# Reading a minibinder's interface with heme oxygenase, swap by swap

The target is heme oxygenase from Allosphingosinicella, a member of the enzyme family that breaks down heme.

Target sequence: MSTRAALRARTAEEHERVDALFGRFDLASEDGYRGFLAAQAGAFLPIEEALDAAGIGDLVPDWHERRRGDALRADLSRLGVAIPDGAHPVFAGEADVLGALYVLEGSRLGGSLLKKSIQADFPRAFLDAPQPPGAWRKLLALIDVTLNRPDQTDRAVEAACMVFGAFESSGARVLELGRA

The binder is a helical miniprotein of 66 residues.

Starting design: SSDDDLLFYFGFMLSVLERYFSTKEIVEILEEGIAEFEKTGSADDEQIAALKRLLEKFRRRYRREQ

Predicted complex (target, then binder):
Amino acid sequence: MSTRAALRARTAEEHERVDALFGRFDLASEDGYRGFLAAQAGAFLPIEEALDAAGIGDLVPDWHERRRGDALRADLSRLGVAIPDGAHPVFAGEADVLGALYVLEGSRLGGSLLKKSIQADFPRAFLDAPQPPGAWRKLLALIDVTLNRPDQTDRAVEAACMVFGAFESSGARVLELGRA
Amino acid sequence: SSDDDLLFYFGFMLSVLERYFSTKEIVEILEEGIAEFEKTGSADDEQIAALKRLLEKFRRRYRREQ
């Protein structure tokens, strides 16, 4: 089984839990959209920063074009939402970095479709952030070439599961605070 | 199971679509999205194929509802 196939197959439960959790935000309401973006920020921002710290630009040449953190920060500022503090993971190698990036990039296309659920005047720089041409296919090709040993596959899957777990923890925290 | 691969992987929950839109509206959203992604080159062949499988699922549901 290739690493790209293992990433899809072995993170399915984590993916399902995060999707179910984030589906609880009412994207049509401003409060629901604020919560959705805050929950994204609690995981997305520290993970993107950890990828930067790991030197991802040396491995992924178009990294600068893939970054969305500034767009997310701008949206939160316009919505008056404080950026939550979050733990920054440490990525130790190519497998960790590519497994984490797989999760962040895998959500882009669906994010573009989700913007049809929000009001026209909501700030949407994060959801509108352009995907570089061929970005997903280039990432999968890089994974195929770089991560071809079973230990690399396992580490990529473990990193991807951790990233899904970070989104799950962030979403749960935001939903709990919103109950009050 | 292949439809589950599309949910958050595309940043997209099937239940979120169904919460806000009728089956007809979901078909239209997917048709418009796929057309835009093909036109702009913002999705690769695998992503387009997955979206087309999801679209056919909702087209079949819509036909049954008629």
């Amino acid at each position: 089984m290739s690493t790209r196939a293992a990433l899809r197959a072995r993170t399915a439960e984590e993916h399902e839990r995060v999707d179910a959790l984030f589906g609880r935000f009412d994207l049509a309401s401003e409060d629901g959209y604020r919560g959705f973006l805050a929950a994204q920020a609690g995981a997305f921002l520290p993970i993107e920063e950890a990828l930067d710290a790991a030197g991802i630009g040396d491995l992924v040449p178009d990294w600068h074009e893939r970054r969305r953190g500034d767009a997310l920060r701008a949206d939160l500022s316009r919505l008056g939402v404080a950026i939550p503090d979050g733990a920054h993971p440490v990525f130790a190698g190519e497998a960790d970095v590519l497994g984490a990036l797989y999760v962040l990039e895998g959500s882009r296309l669906g994010g573009s479709l989700l913007k049809k659920s929000i009001q026209a005047d909501f700030p949407r720089a994060f959801l509108d952030a352009p995907q570089p041409p061929g970005a997903w296919r280039k990432l999968l090709a890089l994974i195929d070439v770089t991560l071809n040993r079973p230990d690399q596959t396992d580490r990529a899957v473990e990193a991807a599961c951790m990233v899904f777990g970070a989104f799950e923890s962030s979403g749960a925290r935001v939903l709990e605070l919103g109950r009050a | 199971s292949s439809d589950d691969d599309l949910l958050f992987y595309f940043g997209f929950m099937l239940s979120v679509l169904e919460r806000y839109f009728s089956t007809k509206e979901i078909v239209e959203i997917l048709e418009e999205g796929i057309a835009e992604f093909e036109k702009t080159g913002s999705a690769d062949d695998e992503q387009i194929a997955a979206l087309k499988r999801l679209l056919e699922k909702f087209r079949r549901r819509y036909r049954r509802e008629q």

The site on the target is mostly helical. One stretch, from G106 to S117, mixes small residues with the leucines L109, L113 and L114. Another carries H15, D19 and F22, then runs into a loop from F25 to A28.

All structures and binding changes here are computed predictions, not measurements. Each variant is built on the best design so far, the incumbent, and compared with it.

## 1. D4E

The D4E variant is thought to bind the target about as well as the starting design. In the binder's first helix, D4 has no stable contact, and the longer glutamate only grazes the target's R8. That seems too little to matter, and the swap is not kept.

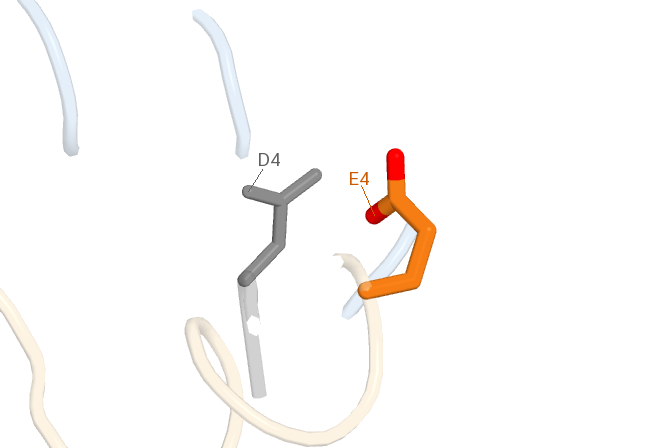
D4E, with the old binder overlaid on the new pose: the old side chain is gray and the new one orange, while target residues, blue in the close-ups, are too distant to appear. Here and below, any dashes link polar atoms that lie close in one sampled model; the discussion ignores those that don't recur across predictions.

## 2. F10H+A43L

The affinity of F10H+A43L is estimated to be lower than the incumbent's. The binder's F10, in helix 1, and A43, in a loop, both rest against the target's L109. The variant cannot be placed on the target with confidence. A polar histidine may suit that greasy surface poorly, or leucine may crowd it, but the effects cannot be separated. Both swaps are dropped.

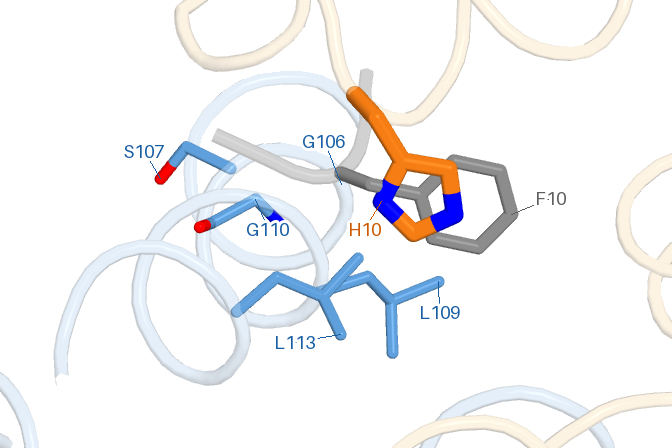
F10H beside the target's G106, S107, L109, G110 and L113.

## 3. D5E

According to the prediction, D5E binds much like the incumbent. Aspartate and glutamate at this helix 1 position both just brush the target's R8. The same charge with a longer reach brings no new contact, so D5 stays.

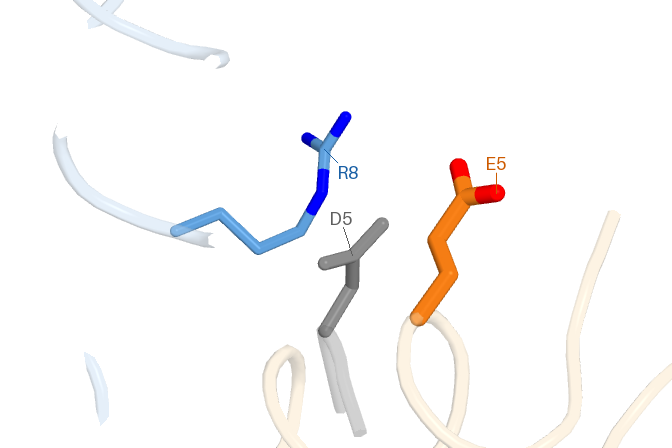
D5E near the target's R8, with the old binder overlaid on the new pose.

## 4. F8V

Introducing F8V into helix 1 leaves predicted affinity essentially unchanged. The phenylalanine skims the target's H15 and G106, whereas valine packs against H15 and hydrogen bonds to it through the backbone. The ring appears dispensable in this design, but removing it offers no advantage, and F8 remains.

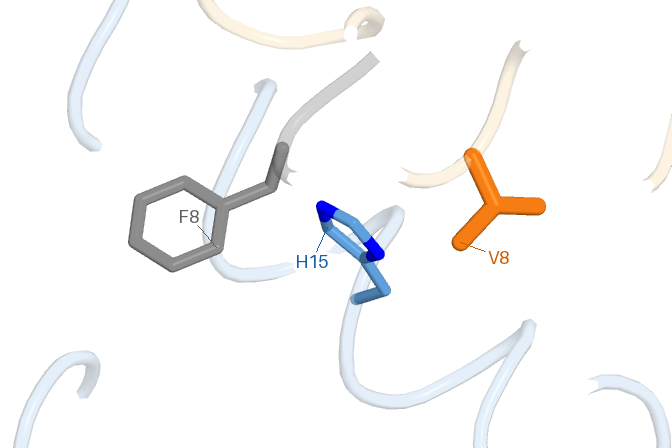
F8V and the target's H15, with the old binder overlaid on the new pose.

## 5. M13R+D44Y

M13R+D44Y is expected to leave the binder far less able to bind. In the incumbent, M13 of helix 2 lightly touches the target's D19, while the loop residue D44 lies against the target's R137 and hydrogen bonds to its backbone. The variant has no reliable pose. Adding a positive charge at one position or trading a negative charge for a bulky ring at the other could be responsible. Neither swap is kept.

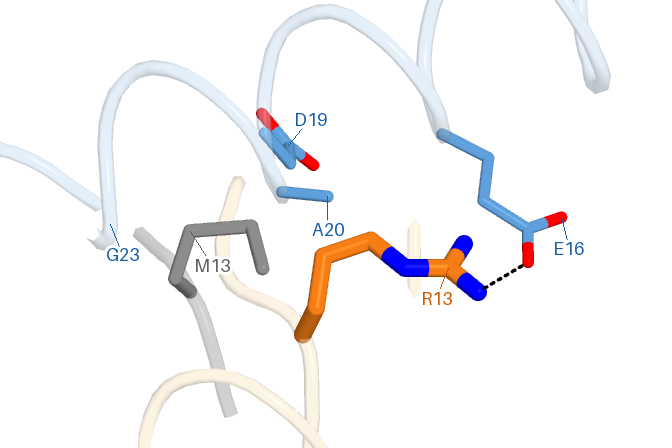
M13R beside the target's E16, D19, A20 and G23.

## 6. F10M

F10M has an estimated affinity close to the incumbent's. Where the helix 1 phenylalanine leans on the target's L109, methionine settles against G110 and L113. One hydrophobic contact seems to substitute for another, suggesting that a ring is not essential here. The incumbent stands.

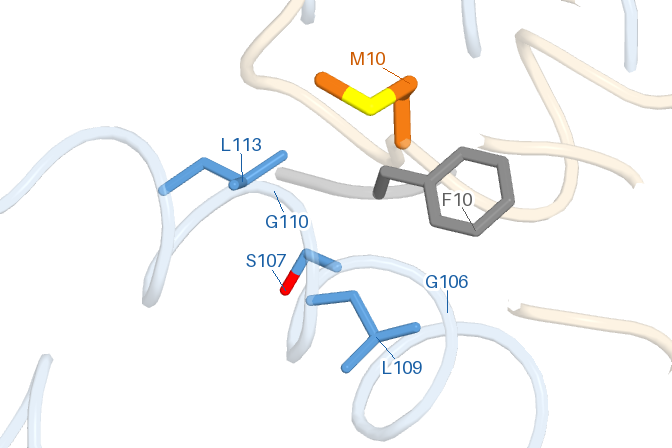
F10M among the target's G106, S107, L109, G110 and L113.

## 7. F12M

The prediction puts F12M level with the incumbent. F12, in the loop between the binder's first two helices, packs against the target's L114. Methionine instead meets V18, D19 and F22, with a backbone hydrogen bond to D19. The extra contacts bring no clear predicted benefit, and F12 stays.

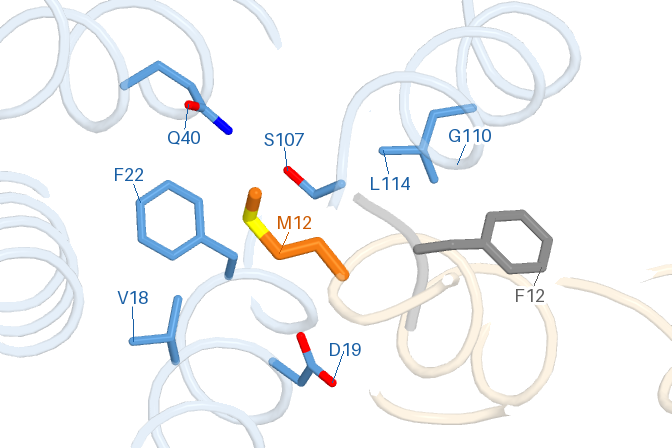
F12M with the target's V18, D19, F22, Q40, S107, G110 and L114.

## 8. F12G

Introducing F12G also leaves computed affinity about where it was. Glycine gives up the packing on the target's L114 and makes a backbone hydrogen bond to D19. In this design, the loop's side chain seems to contribute little that cannot be replaced. The swap is set aside.

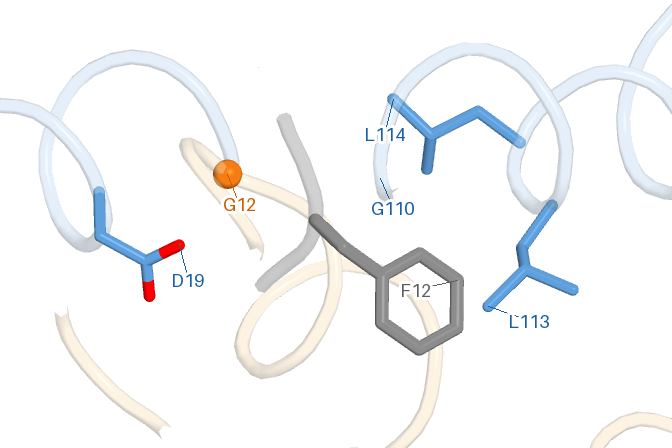
F12G with the target's D19, G110, L113 and L114.

## 9. L7G

L7G is thought to leave the binder just as able to bind. The helix 1 leucine only skims the target's H15, and glycine forms a backbone hydrogen bond to that residue. There is apparently little side-chain packing to lose, and L7 is retained.

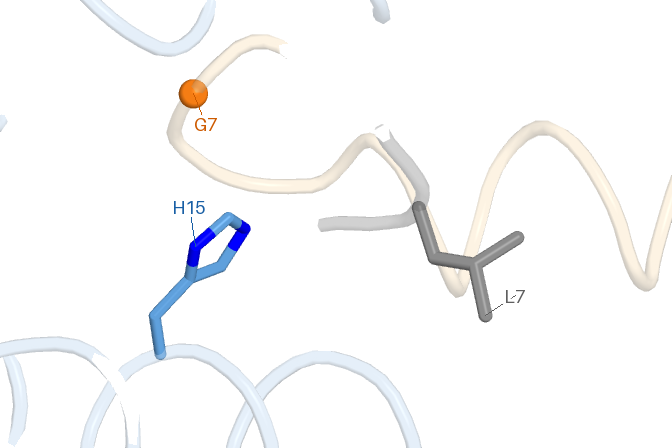
L7G and the target's H15, with the old binder overlaid on the new pose.

## 10. F37L

The affinity of F37L is estimated to be similar to the incumbent's. From helix 3, F37 covers the target's L109, S112 and L113. The smaller leucine reaches only L109, and the binder's A43 loses its own contact with that residue. A hydrophobic touch on L109 may be enough at position 37, but the swap is not adopted.

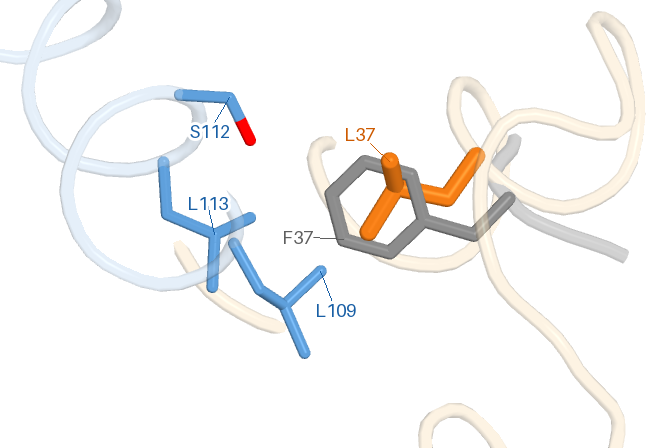
F37L facing the target's L109, S112 and L113.

## 11. L51I

According to the prediction, L51I binds no differently from the incumbent. In helix 4, leucine grazes the target's L109 and L113, while isoleucine packs properly on L109. The binder's F12 also picks up the target's F167. Reshaping this greasy side chain appears to make little difference, and L51 stays.

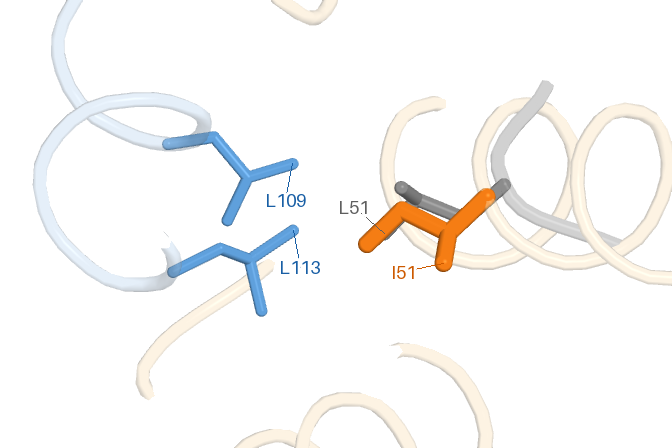
L51I next to the target's L109 and L113.

## 12. F21W

Introducing F21W has no appreciable effect on predicted affinity. F21, in the loop after helix 2, rests on the target's S117. Tryptophan packs against K116 and hydrogen bonds to S117, but still puts a large ring on a polar patch, which may offset the new bond. The starting design remains the incumbent.

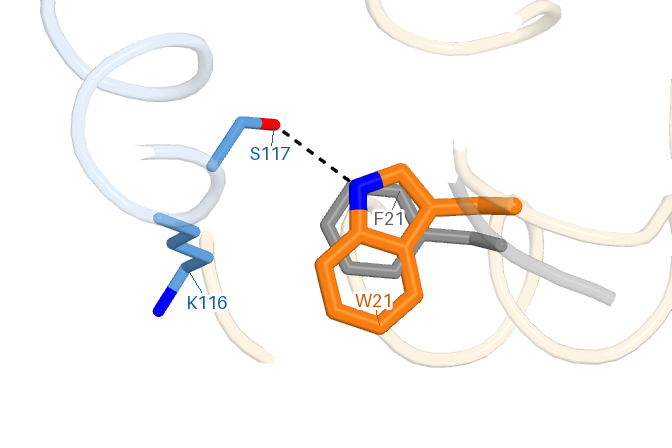
F21W beside the target's K116 and S117.

## 13. Y20N+S42Y

Y20N+S42Y is expected to leave the binder far better able to bind. At the end of helix 2, Y20 packs on the target's D26 and hydrogen bonds to it. Asparagine instead bonds to the backbone of the target's F25 and L27 and packs on L27. Its short amide is well suited to a loop's exposed backbone.

In the loop after helix 3, S42 hardly reaches the target's L109 and Q131. Tyrosine spreads across both, plus R108 and S112, and makes a backbone hydrogen bond to Q131. A broad ring plausibly covers surface that serine leaves bare.

Other contacts shift too. The binder's L7 packs on the target's H15, and its G11 forms a backbone bond with G106, although its D4 approaches the like-charged E16. The binder's Y9 and A43 let go of the target's W136 and L109, respectively. Neither swap can be credited alone, and both enter the new incumbent.

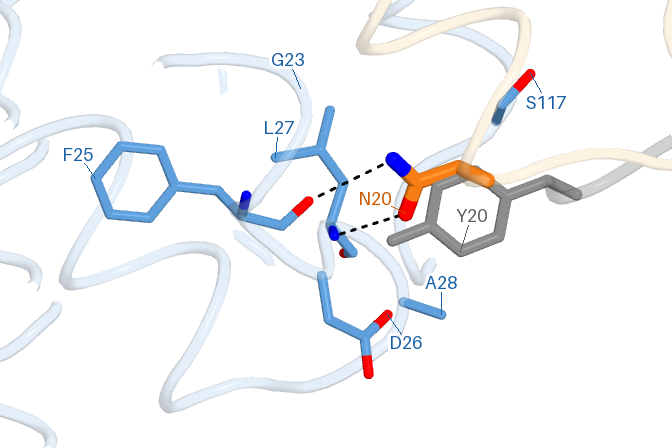
Y20N with the target's G23, F25, D26, L27, A28 and S117.

## 14. F21N

F21N has an estimated affinity higher than the new incumbent's. The loop residue trades packing on the target's S117 for a hydrogen bond to it. The binder's I29 regains contact with the target's K116 and its E36 forms a salt bridge there, while its V16 loses the target's F22.

Tryptophan also bonded to S117, without a predicted gain, so the bond alone is an unlikely explanation. A smaller side chain may let helix 3 settle against K116, though the two swaps were made on different backgrounds. F21N is carried forward.

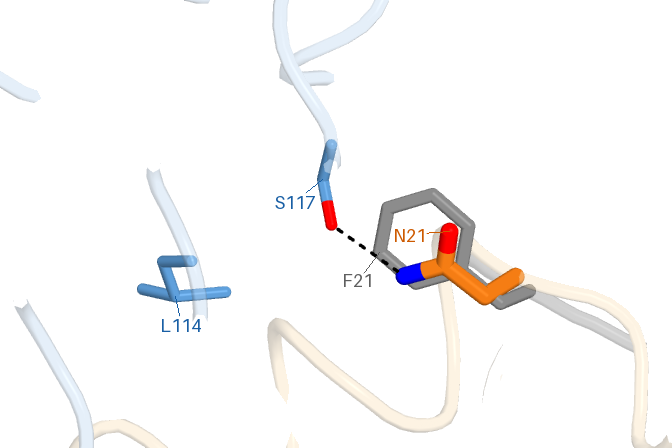
F21N near the target's L114 and S117.

## 15. F12L

According to the prediction, F12L binds far worse than the incumbent. By now, the binder's F12 nestles among the target's V18, D19, F22, S107, F164 and F167, with a backbone hydrogen bond to H15. Leucine holds no stable contact, and the binder's L7 loses the target's E16 and D19. New packing by the binder's V16 on F22 and F36 does not appear to compensate.

Methionine and glycine were tolerated here in the starting design, where F12 packed only on L114. The ring seems to matter once it is seated in this aromatic pocket, and it stays.

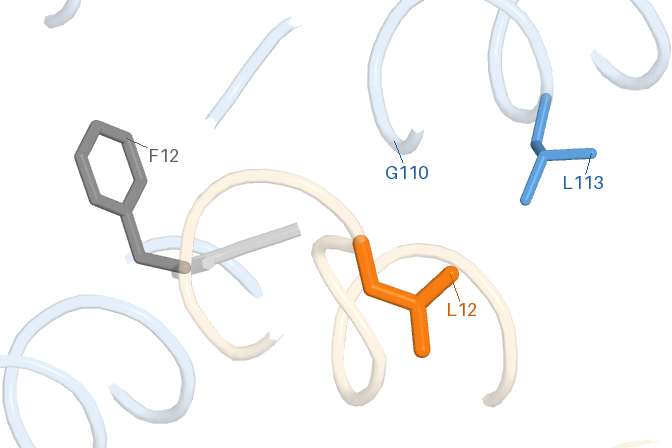
F12L with the target's G110 and L113, with the old binder overlaid on the new pose.

## 16. M13P

Introducing M13P sharply decreases predicted affinity. At the start of helix 2, M13 now packs on the target's F36, S107, G110 and L114. Proline keeps all but F36. The binder's F12 and V16 find new contacts, but its L7, F10 and F12 lose the target's D19, G110 and F164, respectively.

Proline's short reach and rigid backbone may unsettle this whole segment. A preference for a long, uncharged side chain would also fit the earlier M13R+D44Y result, although that pair cannot confirm it. M13 is retained.

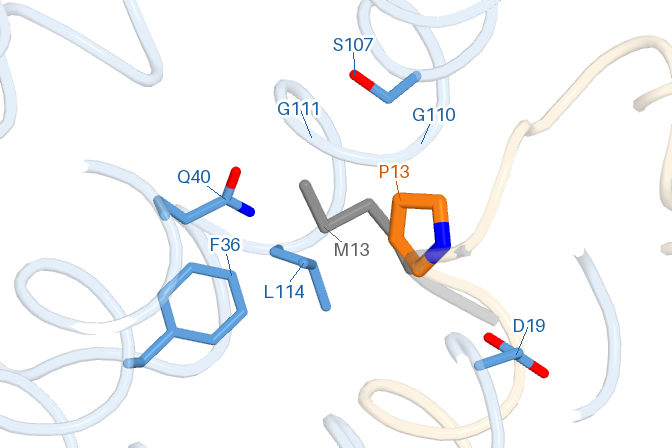
M13P among the target's D19, F36, Q40, S107, G110, G111 and L114.

## 17. L17F

L17F is thought to leave the binder better able to bind. In helix 2, leucine packs on the target's L114 alone, while phenylalanine spans L113 and L114. The larger ring probably covers this hydrophobic patch more fully. The binder's R19 also gains a hydrogen bond to the backbone of the target's G23. The swap is kept.

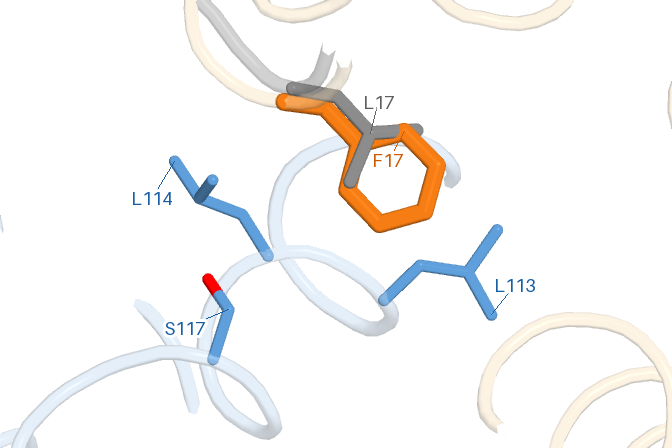
L17F against the target's L113, L114 and S117.

## What this target wants

The best design combines L17F+Y20N+F21N+S42Y. It is predicted to bind far better than the start, with a confidently modelled interface.

Final design: SSDDDLLFYFGFMLSVFERNNSTKEIVEILEEGIAEFEKTGYADDEQIAALKRLLEKFRRRYRREQ

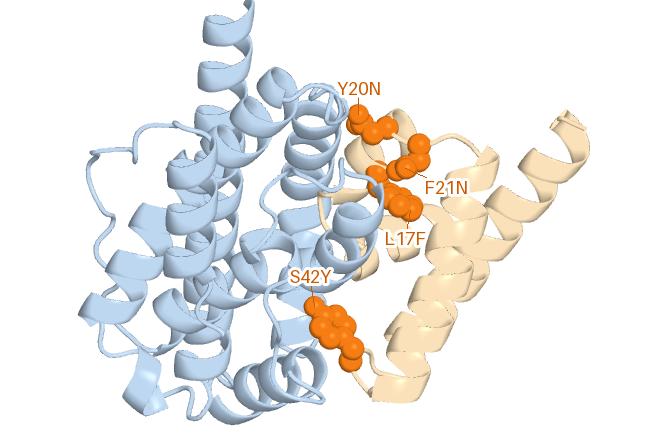
The final complex, with the target pale blue, the binder pale orange and the side chains that differ from the start as orange spheres.

The predictions favor a hydrophobic center. The binder's F12 fills the pocket lined by the target's F22, F164 and F167, and its long, flexible M13 reaches F36. The target's L109, L113 and L114 are covered by greasy side chains, including the binder's F10, V16, F17, F37 and L51, with phenylalanine preferred to leucine at position 17.

Around that center, the predictions favor asparagine at binder position 20, bonding to the target's loop backbone, together with tyrosine at 42, lying across L109, S112 and Q131. Position 21 does better with a small polar residue than with phenylalanine, though its bond to S117 does not persist in the final model. The binder's acidic E32 and E36 pair with the target's K116.

The swaps to avoid, on these predictions, are leucine at binder position 12 once the ring is seated, proline at 13, and the pairs F10H+A43L and M13R+D44Y. Lengthening the acidic side chains at 4 and 5 offers no computed gain. Tolerance also needs rechecking as a design changes, since a position that seems indifferent in one pose can anchor another.